User: The target is ribonuclease HI from Staphylococcaceae: MALIYIDAAARQNPVYAAGAAVINDEGTRHEFKFDLGALDNHEAEWAVLDKAVDEVIALNITSVIIHTDSKIISDSFDRYFVKNKKFQPYFNSVRRKSAGFDLFLVSHTPRNRNKSADHLAKEALYKYTKK

The starting nanobody, numbered sequentially along its chain, is: QVQLQESGGGLVQAGGSLRLTCALSERTFSTYNMGWFRQPPGKEREFVASLSRRRGRTHYTDSVKGRFTISRDNAENTLYLQMNSLKTEDTAVYYCAAFPVPDTDDPDPRNYWGQGTQVTVSS

Computed backbone of the complex, before any changes:
């Protein structure tokens, strides 16, 4: 069973976003950074989740708890419902991918307990936006 | 509507044992991935154990491995957590949880949580 921490970082002028996932799989730590392109911070948080699930699947992990500081995202997966049509493609993609899992839980985590993912996302944003 | 009811909590001395029970109403237990979570005093809820519906695969947090056993009885529609060699750090409210498979025919799929049962381990 793996514990996953995700976060996104975004900027304005120009709009750009990056993401990160920290995957703790039975004592083995994996770190991923994602170039998300010109997404705002809300859409970026959904995109990070979708990409993190791809990495989890590639690692052959079938039982996960994914921690996010976005209560909207965790509530969406607790109720299996997304009201905002902008986010429905991400929700549907993650839901479809999660069908093969033995345990798939998206849990809210306060920002102060998500510091590693936050730091990595900010590093990724700096990396992908420097010239 | 699915309801989860935990029982079997209580006060026990360190080194003792308790068996927690989670009864699932309305739907068969085999349609859900199941888990136990706990919330220690002043802390956030944390994972304890899980049991997958398809393969019966179990997972445990490191602090309970070898001491706790998750199991189910499909005929009784019941999930168990056998807790042996209890320690004071096991003191928490324990929650049962049910997680639907996304591709089920459930018209209102959602995660379900019990109300919790208190376990207190005294030294």
């Amino acid at each position: 069973m793996a514990l996953i921490y995700i976060d996104a970082a975004a900027r304005q002028n120009p709009v750009y976003a990056a993401g990160a996932a920290v995957i703790n799989d039975e004592g083995t730590r994996h770190e991923f950074k994602f170039d998300l392109g010109a997404l705002d911070n809300h859409e970026a948080e959904w995109a990070v989740l979708d990409k993190a699930v791809d990495e989890v699947i590639a690692l052959n992990i079938t039982s996960v708890i994914i921690h996010t500081d976005s209560k909207i995202i965790s509530d969406s997966f607790d109720r299996y419902f997304v009201k905002n049509k902008k986010f429905q493609p991400y929700f549907n993609s993650v839901r479809r991918k999660s069908a093969g899992f033995d345990l798939f839980l998206v849990s809210h985590t306060p920002r102060n307990r998500n510091k590693s993912a936050d730091h990595l996302a900010k590093e990724a944003l700096y990396k992908y936006t420097k010239k | 509507q699915v309801q989860l009811q935990e029982s079997g909590g209580g006060l026990v001395q360190a080194g003792g044992s308790l068996r927690l029970t989670c009864a699932l109403s309305e739907r068969t237990f085999s349609t859900y991935n199941m888990g136990w979570f706990r919330q220690p005093p002043g802390k956030e809820r944390e994972f304890v154990a899980s049991l997958s519906r398809r393969r019966g695969r179990t997972h445990y947090t490191d602090s309970v491995k070898g001491r706790f056993t998750i199991s189910r009885d499909n005929a009784e529609n019941t999930l168990y957590l056998q807790m042996n060699s209890l320690k004071t750090e096991d003191t928490a409210v324990y929650y049962c949880a049910a997680f639907p498979v996304p591709d089920t025919d459930d018209p209102d799929p959602r995660n379900y949580w019990g109300q919790g049962t208190q376990v207190t381990v005294s030294s």

Advisor: All structures and binding effects here are computed predictions, not measurements.

User: Could R110Y give the binder a tighter hold on the target?

Advisor: No, a much looser hold is predicted. In the parent, here the starting design, Arg110 of the binder's CDR3 loop rests against target Arg79 despite their like charges. With tyrosine, the binder cannot be placed reliably, so there are no new contacts to explain the loss.

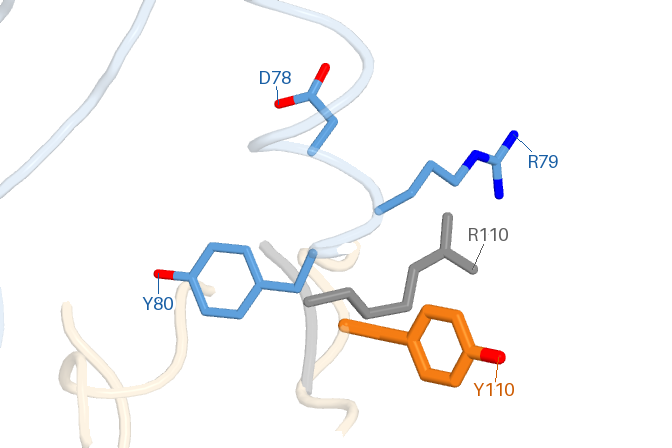
R110Y beside target Asp78, Arg79 and Tyr80, with the old side chain gray, the new one orange and target residues blue. In every panel, a dashed line is a polar contact in that particular model; a bond that most other predictions lack is treated as absent in the text.

User: What's the binding verdict on S52V with N111V?

Advisor: Unfavorable: much weaker predicted binding. In CDR2, Val52 touches target Asp102 as serine does. In CDR3, Asn111 hydrogen-bonds to target Asp78 through both backbone and side chain, whereas Val111 only grazes target Phe104 and Leu105. The binder shifts, and its Arg57 loses a salt bridge to target Asp102. Losing the Asp78 bonds is a plausible cause, though neither change is isolated.

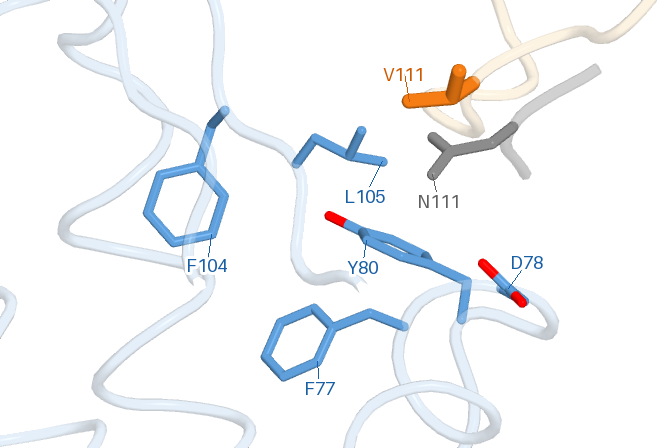
N111V among target Phe77, Asp78, Tyr80, Phe104 and Leu105.

User: Would the F29L mutant outcompete the parent for the target?

Advisor: Yes, it is predicted to, and it becomes the new parent. Neither phenylalanine nor leucine at this CDR1 position keeps contact with the target, so the interface doesn't explain the gain.

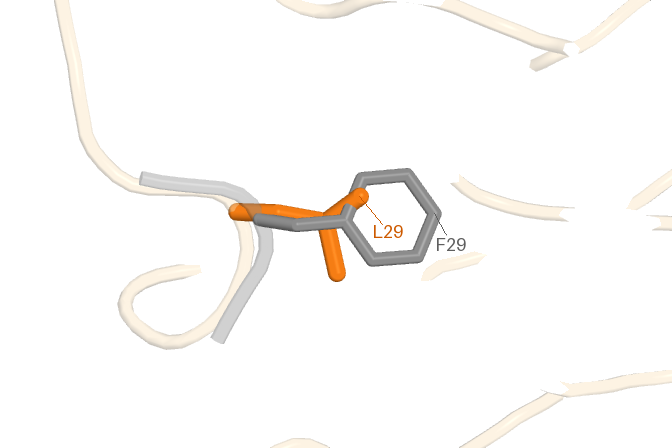
F29L, with no target residue near enough to draw.

User: Is the mutant with R54I and D103G expected to bind less well than the parent?

Advisor: No, comparable binding is predicted, and the parent stays. Binder positions 54 in CDR2 and 103 in CDR3 have no lasting target contact before or after. Elsewhere, binder His59 gains a hydrogen bond to the backbone of target Met1, while binder Glu44 stops leaning on target Arg113.

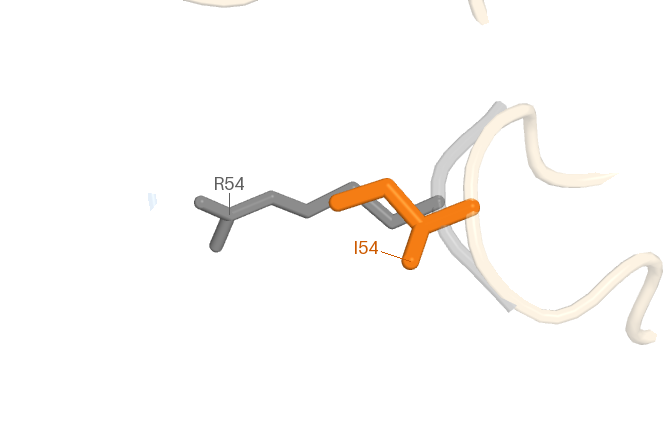
R54I, with no target residue in range.

User: Could D103G alone cost the binder some of its grip?

Advisor: Yes, the modelled grip loosens sharply, although position 103 still has no steady partner. Binder Arg54 and Arg55 gain bonds to target Ala99 and Asp102, while binder Asn33 and Phe47 lose packing against target Asp102 and Leu103. Glycine may let the loops rearrange, and R54I apparently offsets the cost in the previous mutant.

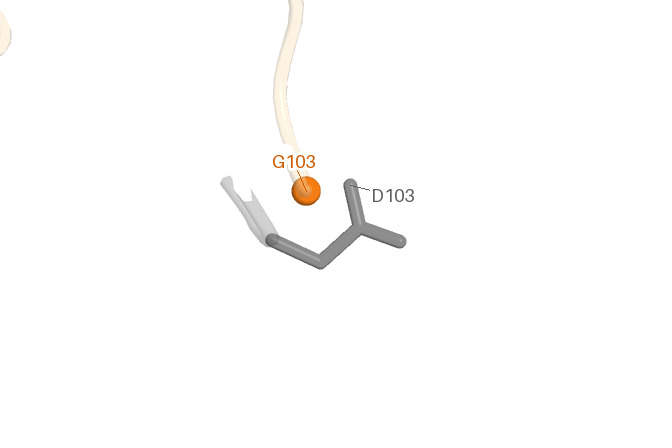
D103G, with no target residue close enough to show.

User: Tell me what P109T with N111K does to affinity for the target.

Advisor: It lowers predicted affinity. In CDR3, Thr109 keeps proline's contact with target Tyr80, while Lys111 trades asparagine's hydrogen bonds to target Asp78 for a salt bridge. Binder Glu44 also loses its salt bridge to target Arg113. Charge pairing may be a poor substitute for asparagine's geometry, but either change could be responsible.

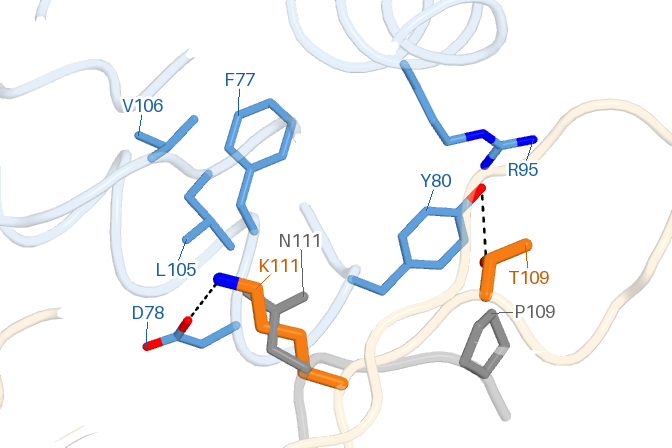
N111K and P109T near target Asp78, Tyr80 and Arg95.

User: Could M34L with R54I give the binder a tighter hold?

Advisor: No, the computed hold stays similar, and neither change is kept. Position 34 in CDR1 and position 54 in CDR2 lack stable target contacts in both versions. The binder loses Glu44's salt bridge to target Arg113 and Pro109's contact with target Tyr80, suggesting that neither is essential.

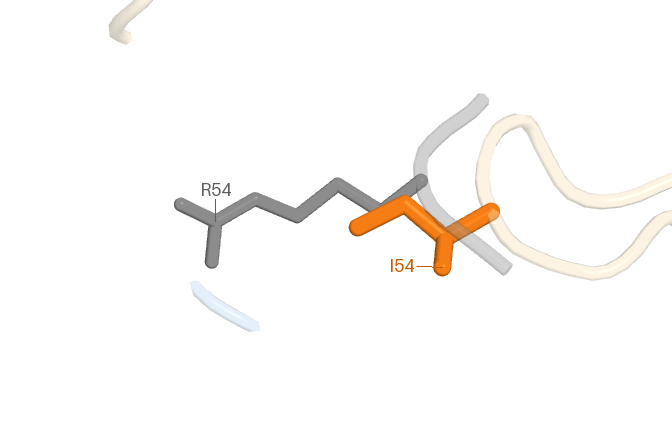
R54I, without any target residue nearby to draw.

User: What's the binding verdict on F99G?

Advisor: Unfavorable: far weaker binding is predicted. The ring of Phe99 in CDR3 lies against Leu103 and Leu105 on a target strand. With glycine, no dependable bound arrangement emerges. Removing the side chain probably strips hydrophobic cover from those leucines and may also slacken the loop.

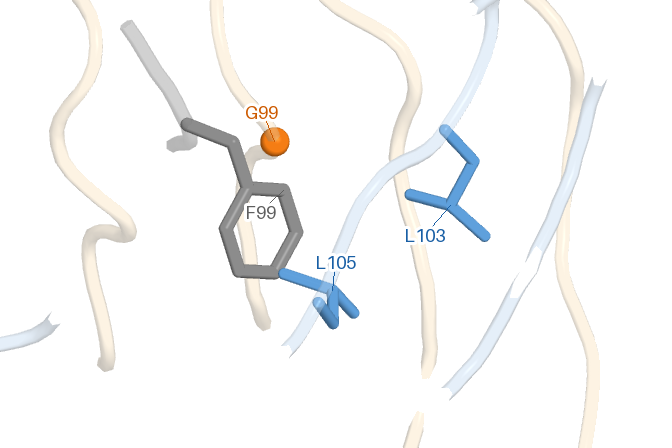
F99G opposite target Leu103 and Leu105.

User: Would the R57K mutant outcompete the parent?

Advisor: Plausibly not; they look evenly matched in the predictions, so arginine stays. Arg57 in CDR2 forms a salt bridge with target Asp102, whereas lysine merely brushes that residue and target Thr62. The bridge itself seems dispensable, at least while a positive charge remains nearby.

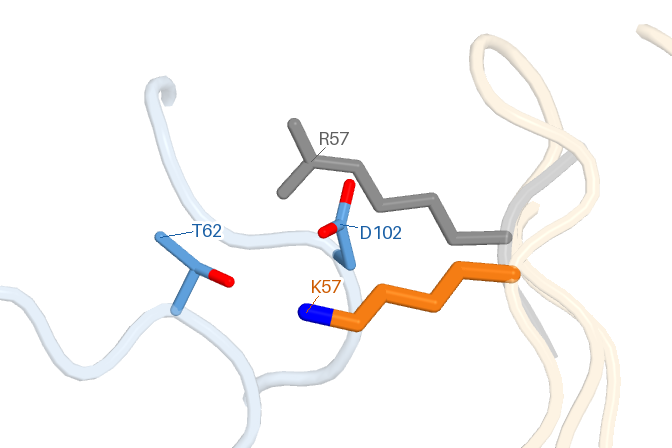
R57K beside target Thr62 and Asp102.

User: Would the mutant with S52L and R57M be expected to bind less well than the parent?

Advisor: Yes, much weaker binding is predicted. Binder Leu52 keeps serine's contact with target Asp102 and reaches target Leu103, while binder Met57 touches Asp102 but cannot form a salt bridge. The binder's Asn33, Phe37 and Phe47 all lose some packing. Flanking an acid with hydrophobic side chains while removing its positive partner may be costly.

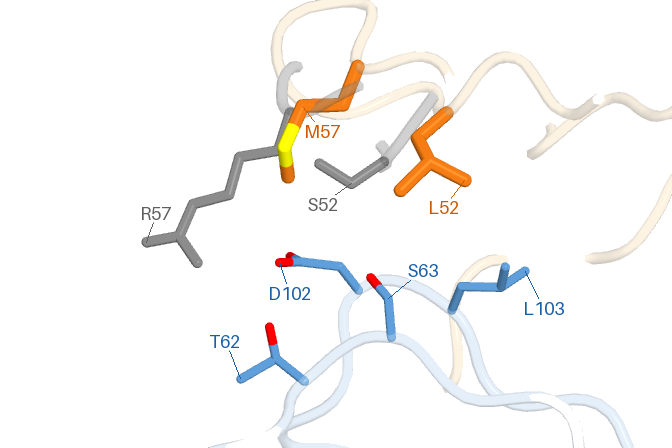
S52L and R57M near target Thr62, Ser63, Asp102 and Leu103.

User: Could T104S with P109A cost the binder some of its grip?

Advisor: No, the predicted grip tightens, and this mutant becomes the parent. In CDR3, Thr104 has no steady partner, but Ser104 makes a backbone hydrogen bond to Arg95 on a target helix. Ala109 only skims target Arg79 and Tyr80, and binder Pro102 moves from target Ala99 onto Tyr80 and Phe104. The smaller residues may let the loop settle differently, though the credit cannot be divided.

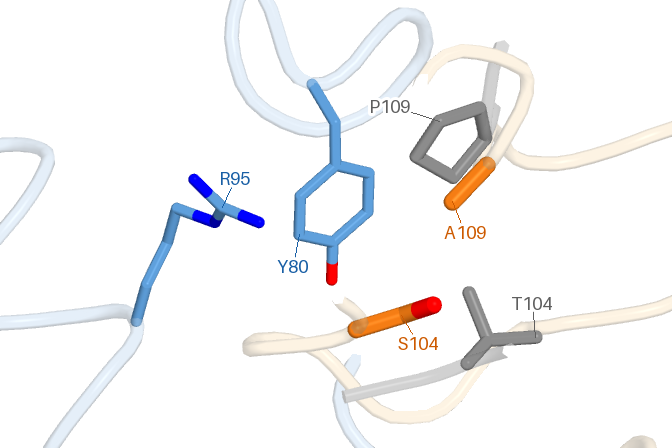
P109A and T104S with target Tyr80 and Arg95.

User: Tell me what P100D does to affinity for the target.

Advisor: It lowers computed affinity greatly. Pro100 in CDR3 sits against target Tyr80. Aspartate makes a backbone hydrogen bond to that tyrosine and also bonds to the backbone of target Phe104, but binder Val101 and Pro102 lose their respective contacts with target Ala99 and Tyr80. The new bonds probably cannot repay losing proline's rigidity and placing a charge among aromatic residues.

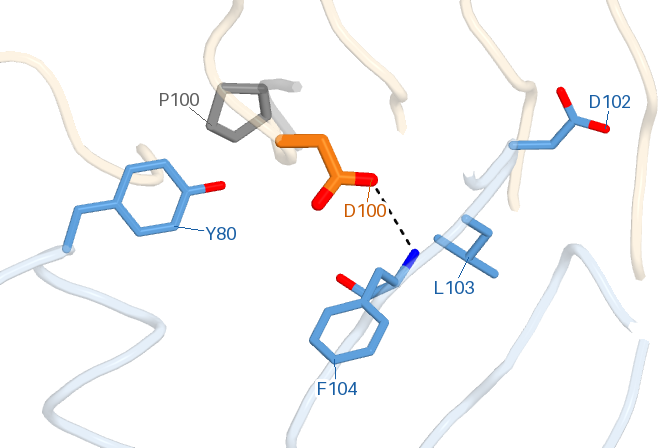
P100D near target Tyr80, Asp102, Leu103 and Phe104.

User: Could N33D with H59F give the binder a tighter hold?

Advisor: No, a far looser hold is expected. Asn33 in CDR1 hydrogen-bonds to the backbone of target Asp102, while aspartate hardly reaches it, perhaps because the two acids repel. In CDR2, Phe59 extends histidine's contact with target Met1 to Ser63, Asp102 and Leu103, but binder Phe99 loses that leucine. Either change could do the damage.

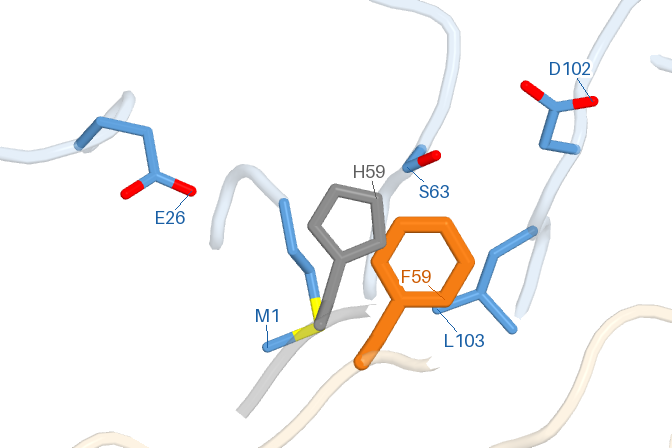
H59F among target Met1, Ser63, Asp102 and Leu103.

User: What's the binding verdict on S52L with D103G?

Advisor: Favorable: stronger predicted binding, so both changes join the parent. Binder Leu52 retains serine's contact with target Asp102. Binder Asp103 now touches target Ala99, and glycine replaces that contact with backbone hydrogen bonds to target Tyr80 and Ser98, although binder Asn33 lets go of Asp102.

Both changes appear in earlier losing mutants, so context matters. Here Leu52 has Arg57 beside it, and the reshaped CDR3 may put glycine's flexibility to use.

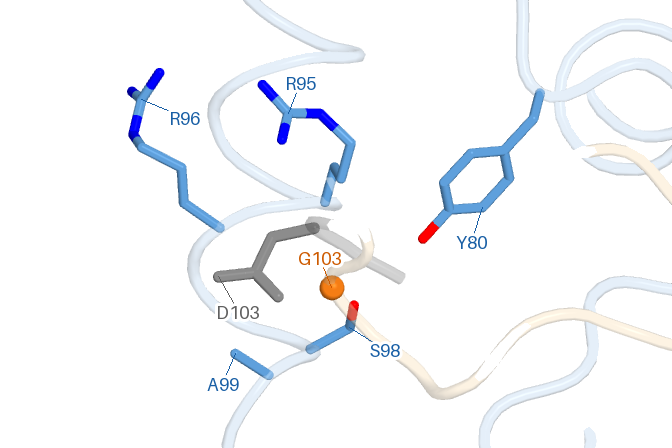
D103G near target Tyr80, Arg95, Ser98 and Ala99.

User: Would the mutant with R110H and N111G outcompete the parent?

Advisor: No, it is predicted to lose by a wide margin. Binder His110 touches target Arg79 as arginine does, but Gly111 gives up asparagine's hydrogen bonds and scarcely meets target Asp78. Framework Trp113 loses its bond to that acid too. This points toward position 111, without clearing the histidine.

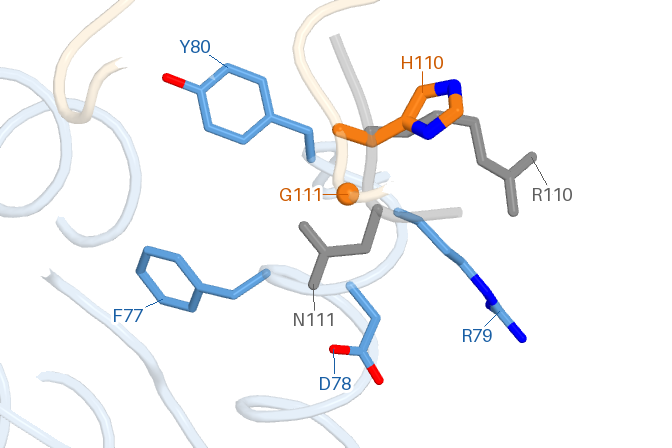
R110H and N111G beside target Phe77, Asp78, Arg79 and Tyr80.

User: Is the mutant with F99L and G103S predicted to bind less well than the parent?

Advisor: Yes, weaker binding is expected. Binder Leu99 reaches target Leu105 but, unlike phenylalanine, misses Leu103. Binder Ser103 loses glycine's backbone bonds to target Tyr80 and Ser98 and only brushes Arg95 and Ala99. Both losses may contribute.

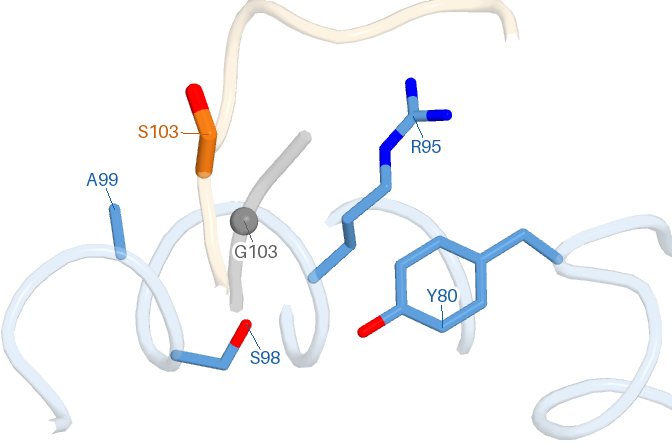
G103S near target Tyr80, Arg95, Ser98 and Ala99.

User: Which design comes out best overall?

Advisor: The one carrying F29L, S52L, D103G, T104S and P109A, predicted to bind far better than the start: QVQLQESGGGLVQAGGSLRLTCALSERTLSTYNMGWFRQPPGKEREFVASLLRRRGRTHYTDSVKGRFTISRDNAENTLYLQMNSLKTEDTAVYYCAAFPVPGSDDPDARNYWGQGTQVTVSS

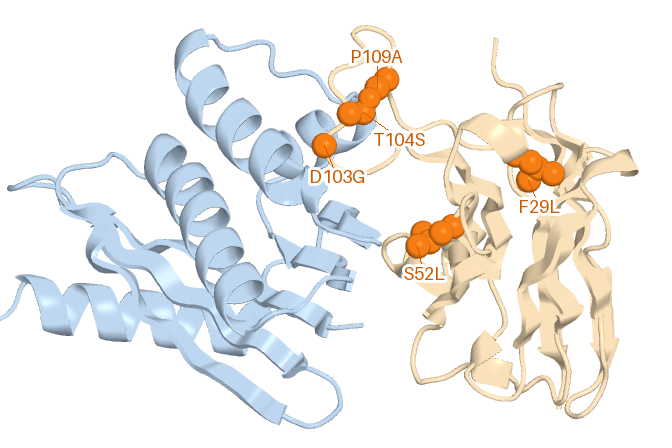
The final complex, with the target pale blue, the binder pale orange and side chains that differ from the start as orange spheres.

User: What does this target want from a binder?

Advisor: The predictions favor a hydrophobic center with polar anchors around it. Binder position 99 suits a large ring spanning target Leu103 and Leu105, alongside framework Phe47 on target Met1, Ile65 and Leu105. Target Asp78 takes hydrogen bonds from binder Asn111 and Trp113, and every mutant replacing that asparagine fares worse, though each carries a second change. Near target Asp102, arginine or lysine serves at binder position 57, and Leu52 is accommodated with Arg57 present.

In CDR3, the predictions favor keeping Pro100 and Arg110, with small residues at 103, 104 and 109 that appear to bring the loop against target Tyr80 and Ser98. They disfavor glycine at 99, aspartate at 100, tyrosine at 110 and the pairing of N33D with H59F. They also argue against making D103G without supporting changes, since its effect depends on the rest of the binder.